Q: What does the starting design look like, and how does it sit on its target?

A: It is a nanobody modelled against the small ribosomal subunit protein bS20 from Planctomycetota. The structures and all effects on binding are a computational model's estimates, presumably reasonable but not measured.

Q: These are the sequences, each numbered straight along its chain, with no antibody numbering scheme.

Target: MRQDKKRHARNKWRKQRVRLQTRAFSEAVRTKDVKGAEEEFRKLCSILDKVSSTSTMHKNTAARKKSRLAAHLKALRAA

Starting nanobody: EVQLVESGGGLVQAGDSLRLSCTASGRTFSIGSMAWFRQAPGKEREFVSVIRWGYGTTDYADSVRGRFSISADSAKNTVYLQMNSLKPEDTAVYYCAVSSRYIIFPEDFFDEVDHWGQGTQVTVSS

Backbone model:
């Protein structure tokens, strides 16, 4: 059905946004760019909140992902 | 190209320990993360553990948390998996994997693998 194809395309697009922003955060962490990592962290948390308000991701999943992001940022700041 | 050389597999009894190692060798490859996966007969390859180069942050599958410990010697480009309190359910071929990316979420690792090892058999008899 056309509605199902559109829903699948939107879900794929949302997952890709999360993946791309996650890569941006991870690159800032890898290169020890604290200010960059803080900026990408805020952007990624915002995307996770938006995506978890849809059927693409459950809010519990988004919360767990944000907790892991915060742990990696904390490790970077302590280095 | 990168070659991953696993070792340490074998046949053990339930309750035993075993230590796997995997060395990444080759030129022109920057390691971001290394991981262990396993594949039991008739099942899909599943995530076991990951360690990130640099800070050494780790994650584990729930089924092995508290029993397995991943560590690295980054000077030797080597990752280890210490497997304690082995159960028959741990029987599988264990694969080393490497990614050039710093992998934040363990569930993303499979799609980010750059190179796989050939695998080492671990068999746990009851």
């Amino acid at each position: 059905m056309r509605q199902d194809k559109k829903r699948h395309a939107r879900n794929k697009w949302r997952k890709q946004r999360v993946r791309l922003q996650t890569r941006a955060f991870s690159e800032a962490v890898r290169t020890k760019d604290v200010k960059g990592a803080e900026e990408e962290f805020r952007k990624l948390c915002s995307i996770l909140d938006k995506v978890s308000s849809t059927s693409t991701m459950h809010k519990n999943t988004a919360a767990r992902k944000k907790s892991r992001l915060a742990a990696h940022l904390k490790a970077l700041r302590a280095a | 190209e990168v070659q991953l050389v696993e070792s340490g597999g074998g046949l053990v009894q339930a309750g035993d320990s075993l230590r796997l190692s995997c060395t990444a060798s080759g030129r022109t490859f920057s390691i971001g993360s290394m991981a262990w996966f396993r594949q039991a007969p008739g099942k899909e390859r599943e995530f076991v553990s990951v360690i990130r180069w640099g800070y050494g942050t780790t994650d584990y599958a729930d089924s092995v948390r508290g029993r397995f410990s991943i560590s690295a010697d980054s000077a030797k480009n080597t990752v280890y998996l210490q497997m304690n309190s082995l159960k028959p359910e741990d029987t599988a071929v264990y694969y080393c994997a490497v990614s050039s990316r710093y992998i934040i979420f363990p569930e993303d690792f499979f799609d980010e693998v750059d190179h796989w090892g050939q695998g080492t058999q671990v068999t746990v008899s009851s």

Which parts meet?

A: The binder's CDR3 loop lies across a helical surface. Its Tyr102, Ile104 and Phe105 cover a patch that includes the target's Thr22, Phe25, Val29, Leu69 and His72. In CDR2, Arg52 and Thr57 also meet His72, and Tyr55 reaches toward Leu76. Around the edge, the binder's Asp59, Glu107 and Glu112 form salt bridges with the target's Arg68, Lys65 and Arg23, respectively. This design is the reference until a step improves on it.

Q: What happens with Asp59 to Gln and Tyr102 to His in the binder?

A: The variant is a far poorer predicted binder, with no reliable placement on the target. In the reference, Asp59 pairs with Arg68, while Tyr102 hydrogen-bonds to the target's Ser26 and His72 and leans on Val29. Gln has no charge and His has a shorter reach, so either substitution could be responsible.

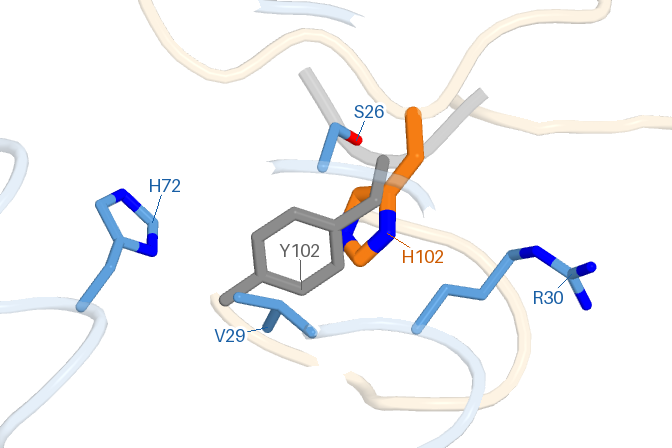
Tyr102 to His, with the old side chain gray, the new one orange, and the target's Ser26, Val29, Arg30 and His72 blue. In every panel, a dashed line is a polar contact in that particular model; only those that persist from model to model count as bonds in the text.

Q: And Pro106 to Asp, in CDR3?

A: It is predicted to bind far more weakly. Pro106 rests against the target's Arg68, and Asp forms a salt bridge there instead. That looks favorable, so the contacts don't explain the loss. Proline restricts the backbone and may help hold the loop's shape.

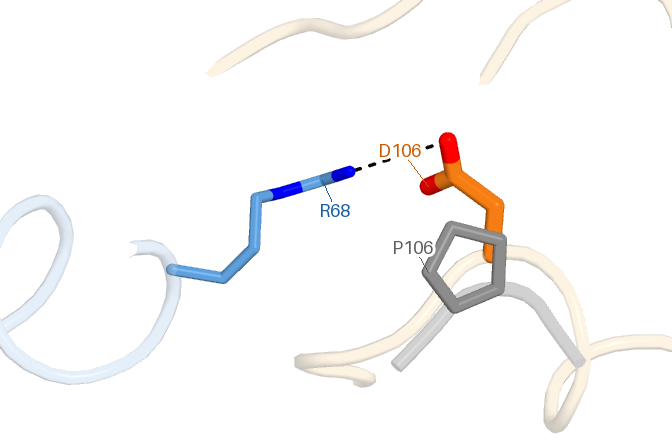
Pro106 to Asp beside the target's Arg68.

Q: What about Tyr55 to Pro, in CDR2?

A: Predicted binding is about the same, so the reference stays. Tyr55 touches the target's Val29, Lys32, Leu76 and Ala79. Pro keeps Val29 and Leu76 and trades the others for Ala75, while the binder's Ile104 slips off Ser26. A small nonpolar residue seems to serve here as well as a large aromatic one.

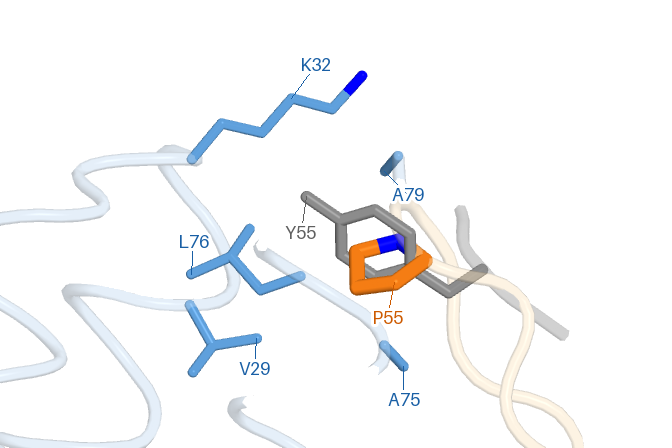
Tyr55 to Pro among the target's Val29, Lys32, Ala75, Leu76 and Ala79.

Q: How does Tyr102 to Trp fare together with Glu107 to Pro?

A: The pair gives a much poorer predicted binder. Trp touches the target's Val29 and Arg30 but loses Tyr's hydrogen bonds to Ser26 and His72. Pro gives up the salt bridge to Lys65 and finds no lasting partner. Elsewhere in the binder, Ser100 gains a backbone hydrogen bond to Arg30 and Tyr55 leaves Val29. The lost polar bonds probably matter, but the two substitutions can't be separated.

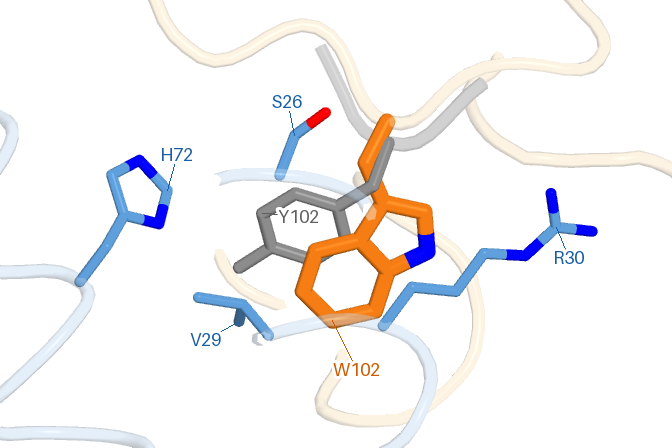
Tyr102 to Trp near the target's Ser26, Val29, Arg30 and His72.

Q: Next come Phe105 to Gln and Glu107 to Trp.

A: This design is predicted to bind much more weakly, and its position on the target is uncertain. Phe105 normally nestles among the target's Thr22, Lys65, Arg68 and Leu69, where a ring can cover both the leucine and the hydrocarbon stems of the basic residues. Polar Gln is less suited to that, and Trp cannot replace Glu107's salt bridge to Lys65. Either loss may count.

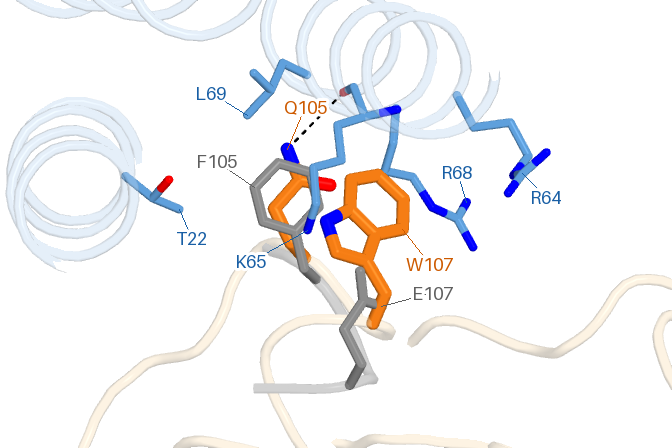
Phe105 to Gln and Glu107 to Trp, with the target's Thr22, Arg64, Lys65, Arg68 and Leu69.

Q: What do Tyr55 to Leu and Asp59 to Arg do in CDR2?

A: They make a better predicted binder, which becomes the reference. Leu55 has a smaller footprint than Tyr, touching the target's Ala75 and Leu76, a good nonpolar match. Arg59 gives up the salt bridge and lies against Arg68 despite their like charges. Arginines can stack their flat ends, which may offset the repulsion. CDR3 also adjusts: Ile104 gains the target's Leu69 and leaves Thr22 and Ser26, and Pro106 leaves Arg68. Both substitutions are carried forward, and neither can be credited alone.

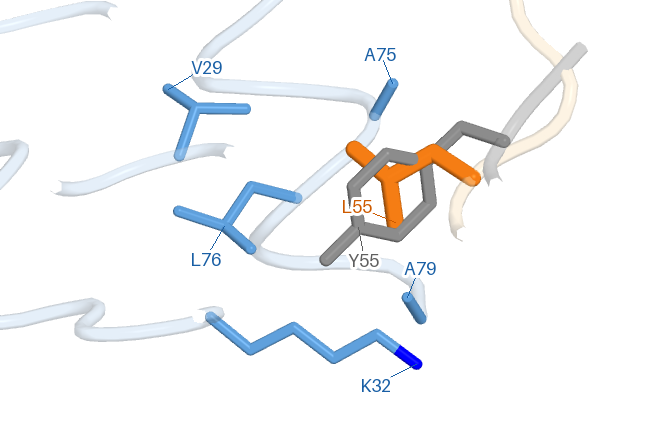
Tyr55 to Leu among the target's Val29, Lys32, Ala75, Leu76 and Ala79.

Q: On that reference, what follows from Tyr102 to Trp with Ile104 to Pro?

A: Binding is predicted to be far weaker. Trp keeps the backbone hydrogen bond to the target's Ser26 but loses the hydrogen bond to His72 and a contact with Arg30. Ile104 sits against Phe25, Leu69 and His72, whereas Pro touches Thr22 and makes a backbone hydrogen bond to His72. The binder's Glu107 gains a salt bridge to Arg68 as Arg59 moves off it. Uncovering Phe25 and Leu69 is a plausible cost, though Trp may contribute too.

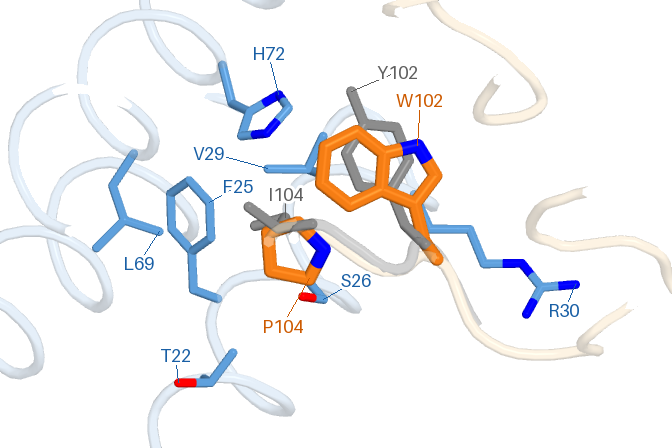
Tyr102 to Trp and Ile104 to Pro, with target residues including Phe25, Ser26, Leu69 and His72.

Q: And Arg52 to Leu with Arg59 to Tyr?

A: The result is a far poorer predicted binder. Arg52 lies against the target's His72, which the shorter Leu only grazes. Tyr59 touches Arg68 and hydrogen-bonds to His72, and the binder's Ser30 and Ile104 pick up contacts too. However, Leu55 comes away from Ala75 and Leu76, and Tyr102 no longer presses against Ser26. The new contacts appear to come at the expense of the existing fit.

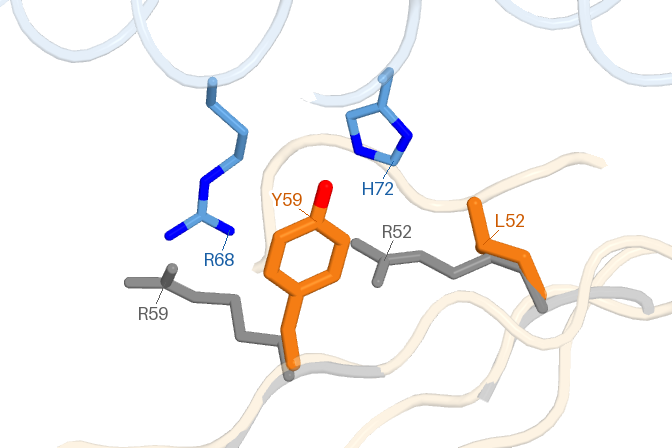
Arg52 to Leu and Arg59 to Tyr beside the target's Arg68 and His72.

Q: What about Ile104 to Phe with Glu112 to Asp?

A: That variant is predicted to bind far more weakly, and no dependable complex emerges. Phe may be too bulky for Ile's place among the target's Phe25, Leu69 and His72. Asp keeps Glu112's charge but is one carbon shorter, which could strain the salt bridge to Arg23. This step can't distinguish the two.

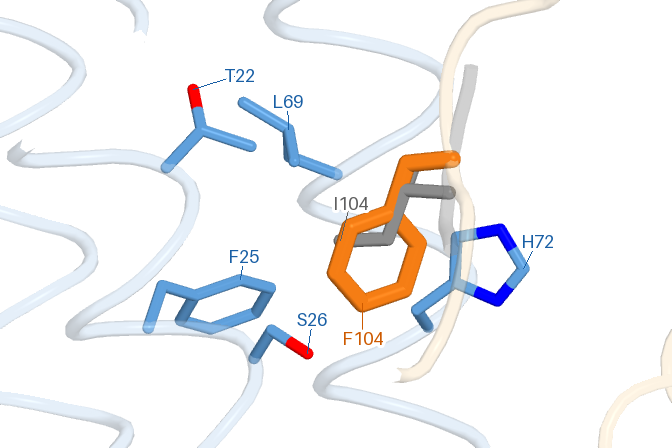
Ile104 to Phe among the target's Thr22, Phe25, Ser26, Leu69 and His72.

Q: The binder's Arg101 sits near the target's Arg23. What does Arg101 to Glu do?

A: It makes a much poorer predicted binder, with no trustworthy pose. Replacing a like charge with an opposite one ought to help, so the contacts offer no explanation. Arg101 may support the shape of CDR3, which already carries several acidic residues.

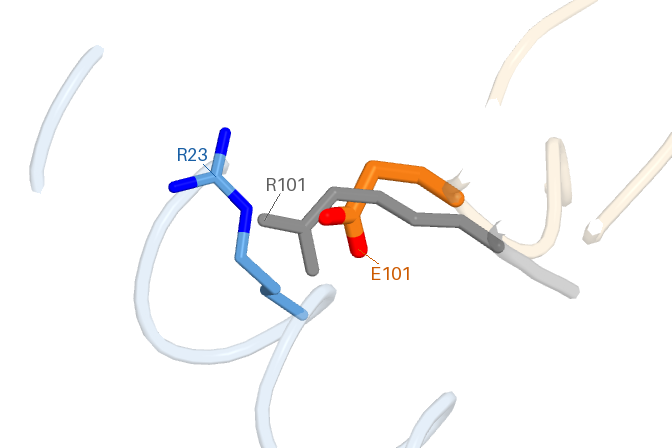
Arg101 to Glu near the target's Arg23.

Q: How about Ile104 to Leu alone?

A: Predicted binding is far weaker, and the model cannot place the binder with confidence. Leu matches Ile in size and hydrophobicity but branches farther from the backbone. That suggests Ile's particular shape matters, either for fitting against the target's Phe25, Leu69 and His72 or for setting the loop.

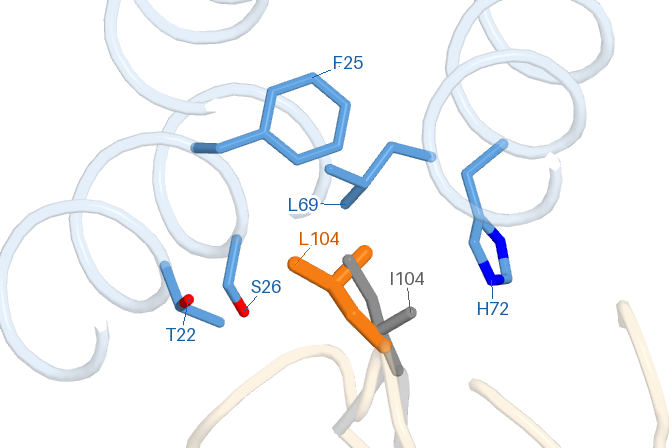
Ile104 to Leu among the target's Thr22, Phe25, Ser26, Leu69 and His72.

Q: What comes of Ser100 to Ala with Arg101 to Asp?

A: This is a far poorer predicted binder, without a settled pose. In the reference, Ser100 only brushes the target's Arg30, and Arg101 is near Arg23. The result agrees with Glu at 101 in suggesting that an acid is unwelcome there, although Ala100 may also play a part.

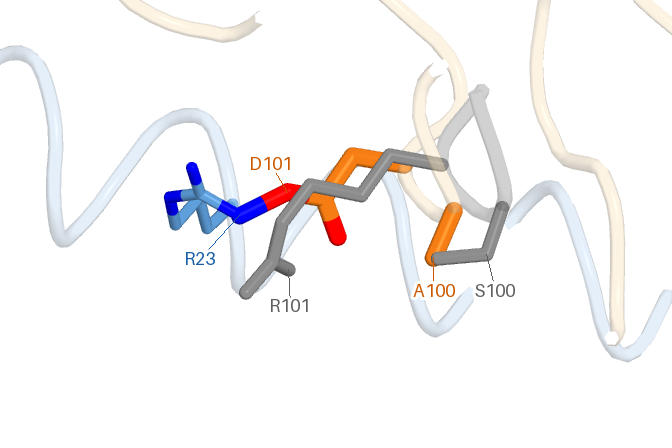
Ser100 to Ala and Arg101 to Asp, with the target's Arg23.

Q: And Thr57 to Ser, in CDR2?

A: It is predicted to bind more weakly. Thr57 makes light contact with the target's His72 and Ala75, and Ser retains only a faint touch on His72. The missing methyl group may fill a little space or steady the backbone, but such marginal contacts explain little.

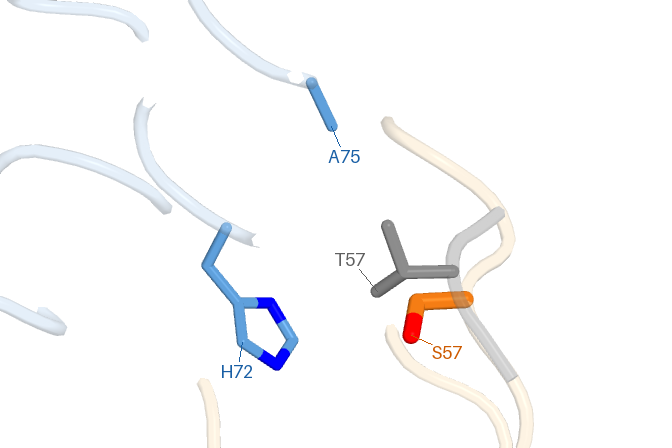
Thr57 to Ser near the target's His72 and Ala75.

Q: What does Glu112 to Lys do?

A: The design becomes a much poorer predicted binder, and its placement is unreliable. Glu112 forms a salt bridge with the target's Arg23. Lys would remove that attraction and bring a positive charge to an already basic patch, a likely reason for the loss.

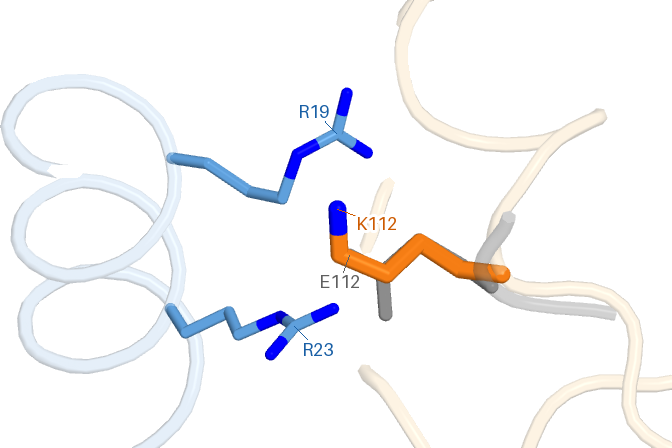
Glu112 to Lys, with the variant laid onto the reference's pose near the target's Arg19 and Arg23.

Q: How does Tyr102 to Phe fare?

A: It is predicted to bind far more weakly, with no convincing pose. Only the hydroxyl is removed, and the ring could in principle still cover the target's Ser26, Val29 and Arg30. This points to Tyr's hydrogen bond with His72 as important, consistent with Trp losing that bond in both of its variants.

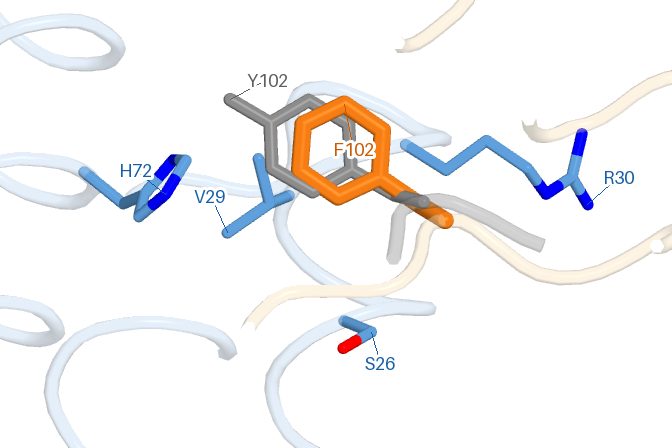
Tyr102 to Phe near the target's Ser26, Val29, Arg30 and His72.

Q: What about Leu55 to Tyr with Arg59 to Phe?

A: Together they yield a far poorer predicted binder. Tyr55 leaves the target's Ala75, keeps Leu76, reaches Lys32 and hydrogen-bonds to the backbone of Val29. Phe59 lies against Arg68 without repulsion, and the binder's Glu107 gains a salt bridge there. Yet Ile104 shifts from Leu69 toward Thr22 and Ser26, and Tyr102 loosens against Ser26. That rearrangement may be the cost, though the starting design also has Tyr55 and a similar Ile104 placement, so the contacts don't settle it.

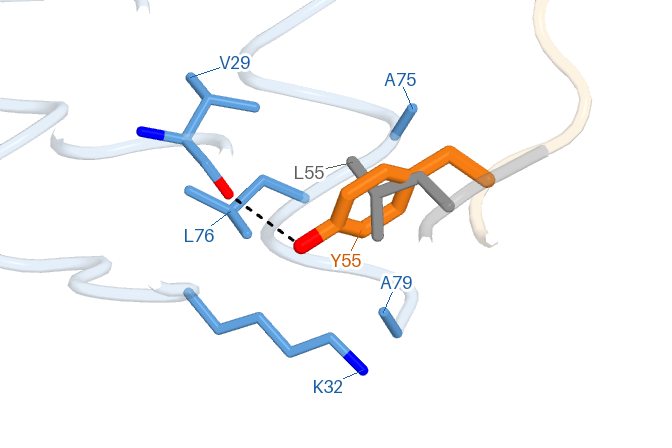
Leu55 to Tyr among the target's Val29, Lys32, Ala75, Leu76 and Ala79.

Q: And Asp111 to Ile, in CDR3?

A: This one is predicted to bind more tightly and becomes the reference. Asp111 forms a salt bridge with the target's Arg19, and Ile rests against the same residue instead. An exposed salt bridge often gains little because water competes for both charges, so covering the arginine's hydrocarbon stem may be worth more.

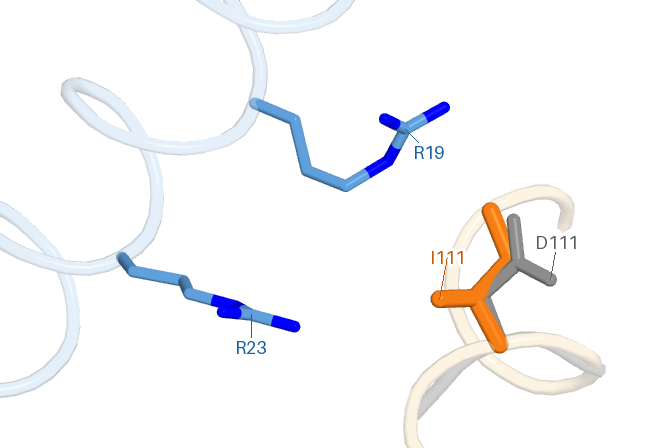
Asp111 to Ile near the target's Arg19 and Arg23.

Q: Which design is best overall?

A: The one carrying Tyr55 to Leu, Asp59 to Arg and Asp111 to Ile. It is a far better predicted binder than the start, and its interface is modelled with confidence.

Final nanobody: EVQLVESGGGLVQAGDSLRLSCTASGRTFSIGSMAWFRQAPGKEREFVSVIRWGLGTTRYADSVRGRFSISADSAKNTVYLQMNSLKPEDTAVYYCAVSSRYIIFPEDFFIEVDHWGQGTQVTVSS

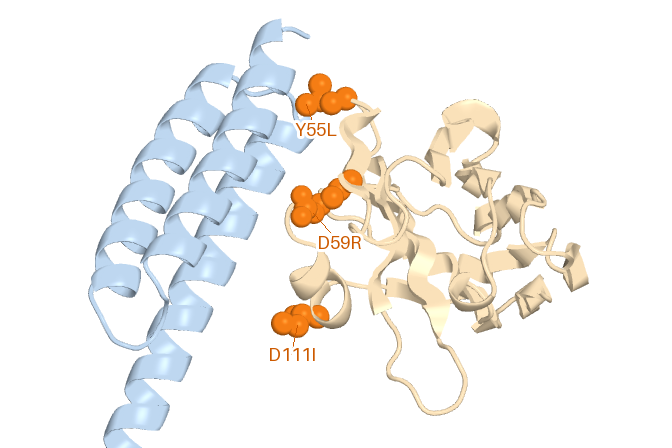
The whole final complex, with the target pale blue, the binder pale orange, and side chains that differ from the start as orange spheres.

Q: What does this target want from a binder?

A: The predictions favor a closely fitted CDR3 core. That means Tyr102 with its hydroxyl available to the target's His72, Ile104 against Phe25 and Leu69, and probably an aromatic residue at 105 between Thr22, Lys65, Arg68 and Leu69. Even Phe at 102 or Leu at 104 is strongly disfavored.

In CDR2, they favor Leu55 against the target's Ala75 and Leu76, combined with Arg59 alongside Arg68, while Arg52 and Thr57 stay near His72. Both variants with an aromatic residue at 59 fare badly, though each carries another substitution.

At the basic rim, they favor keeping Glu112 for the target's Arg23 and, less certainly, Glu107 for Lys65, but prefer nonpolar Ile111 against Arg19. The predictions argue against a positive charge at 112 and against replacing Arg101 or Pro106 with an acid. Although this surface is rich in positive charge, a nearby arginine is not reason enough to give the binder a negative one.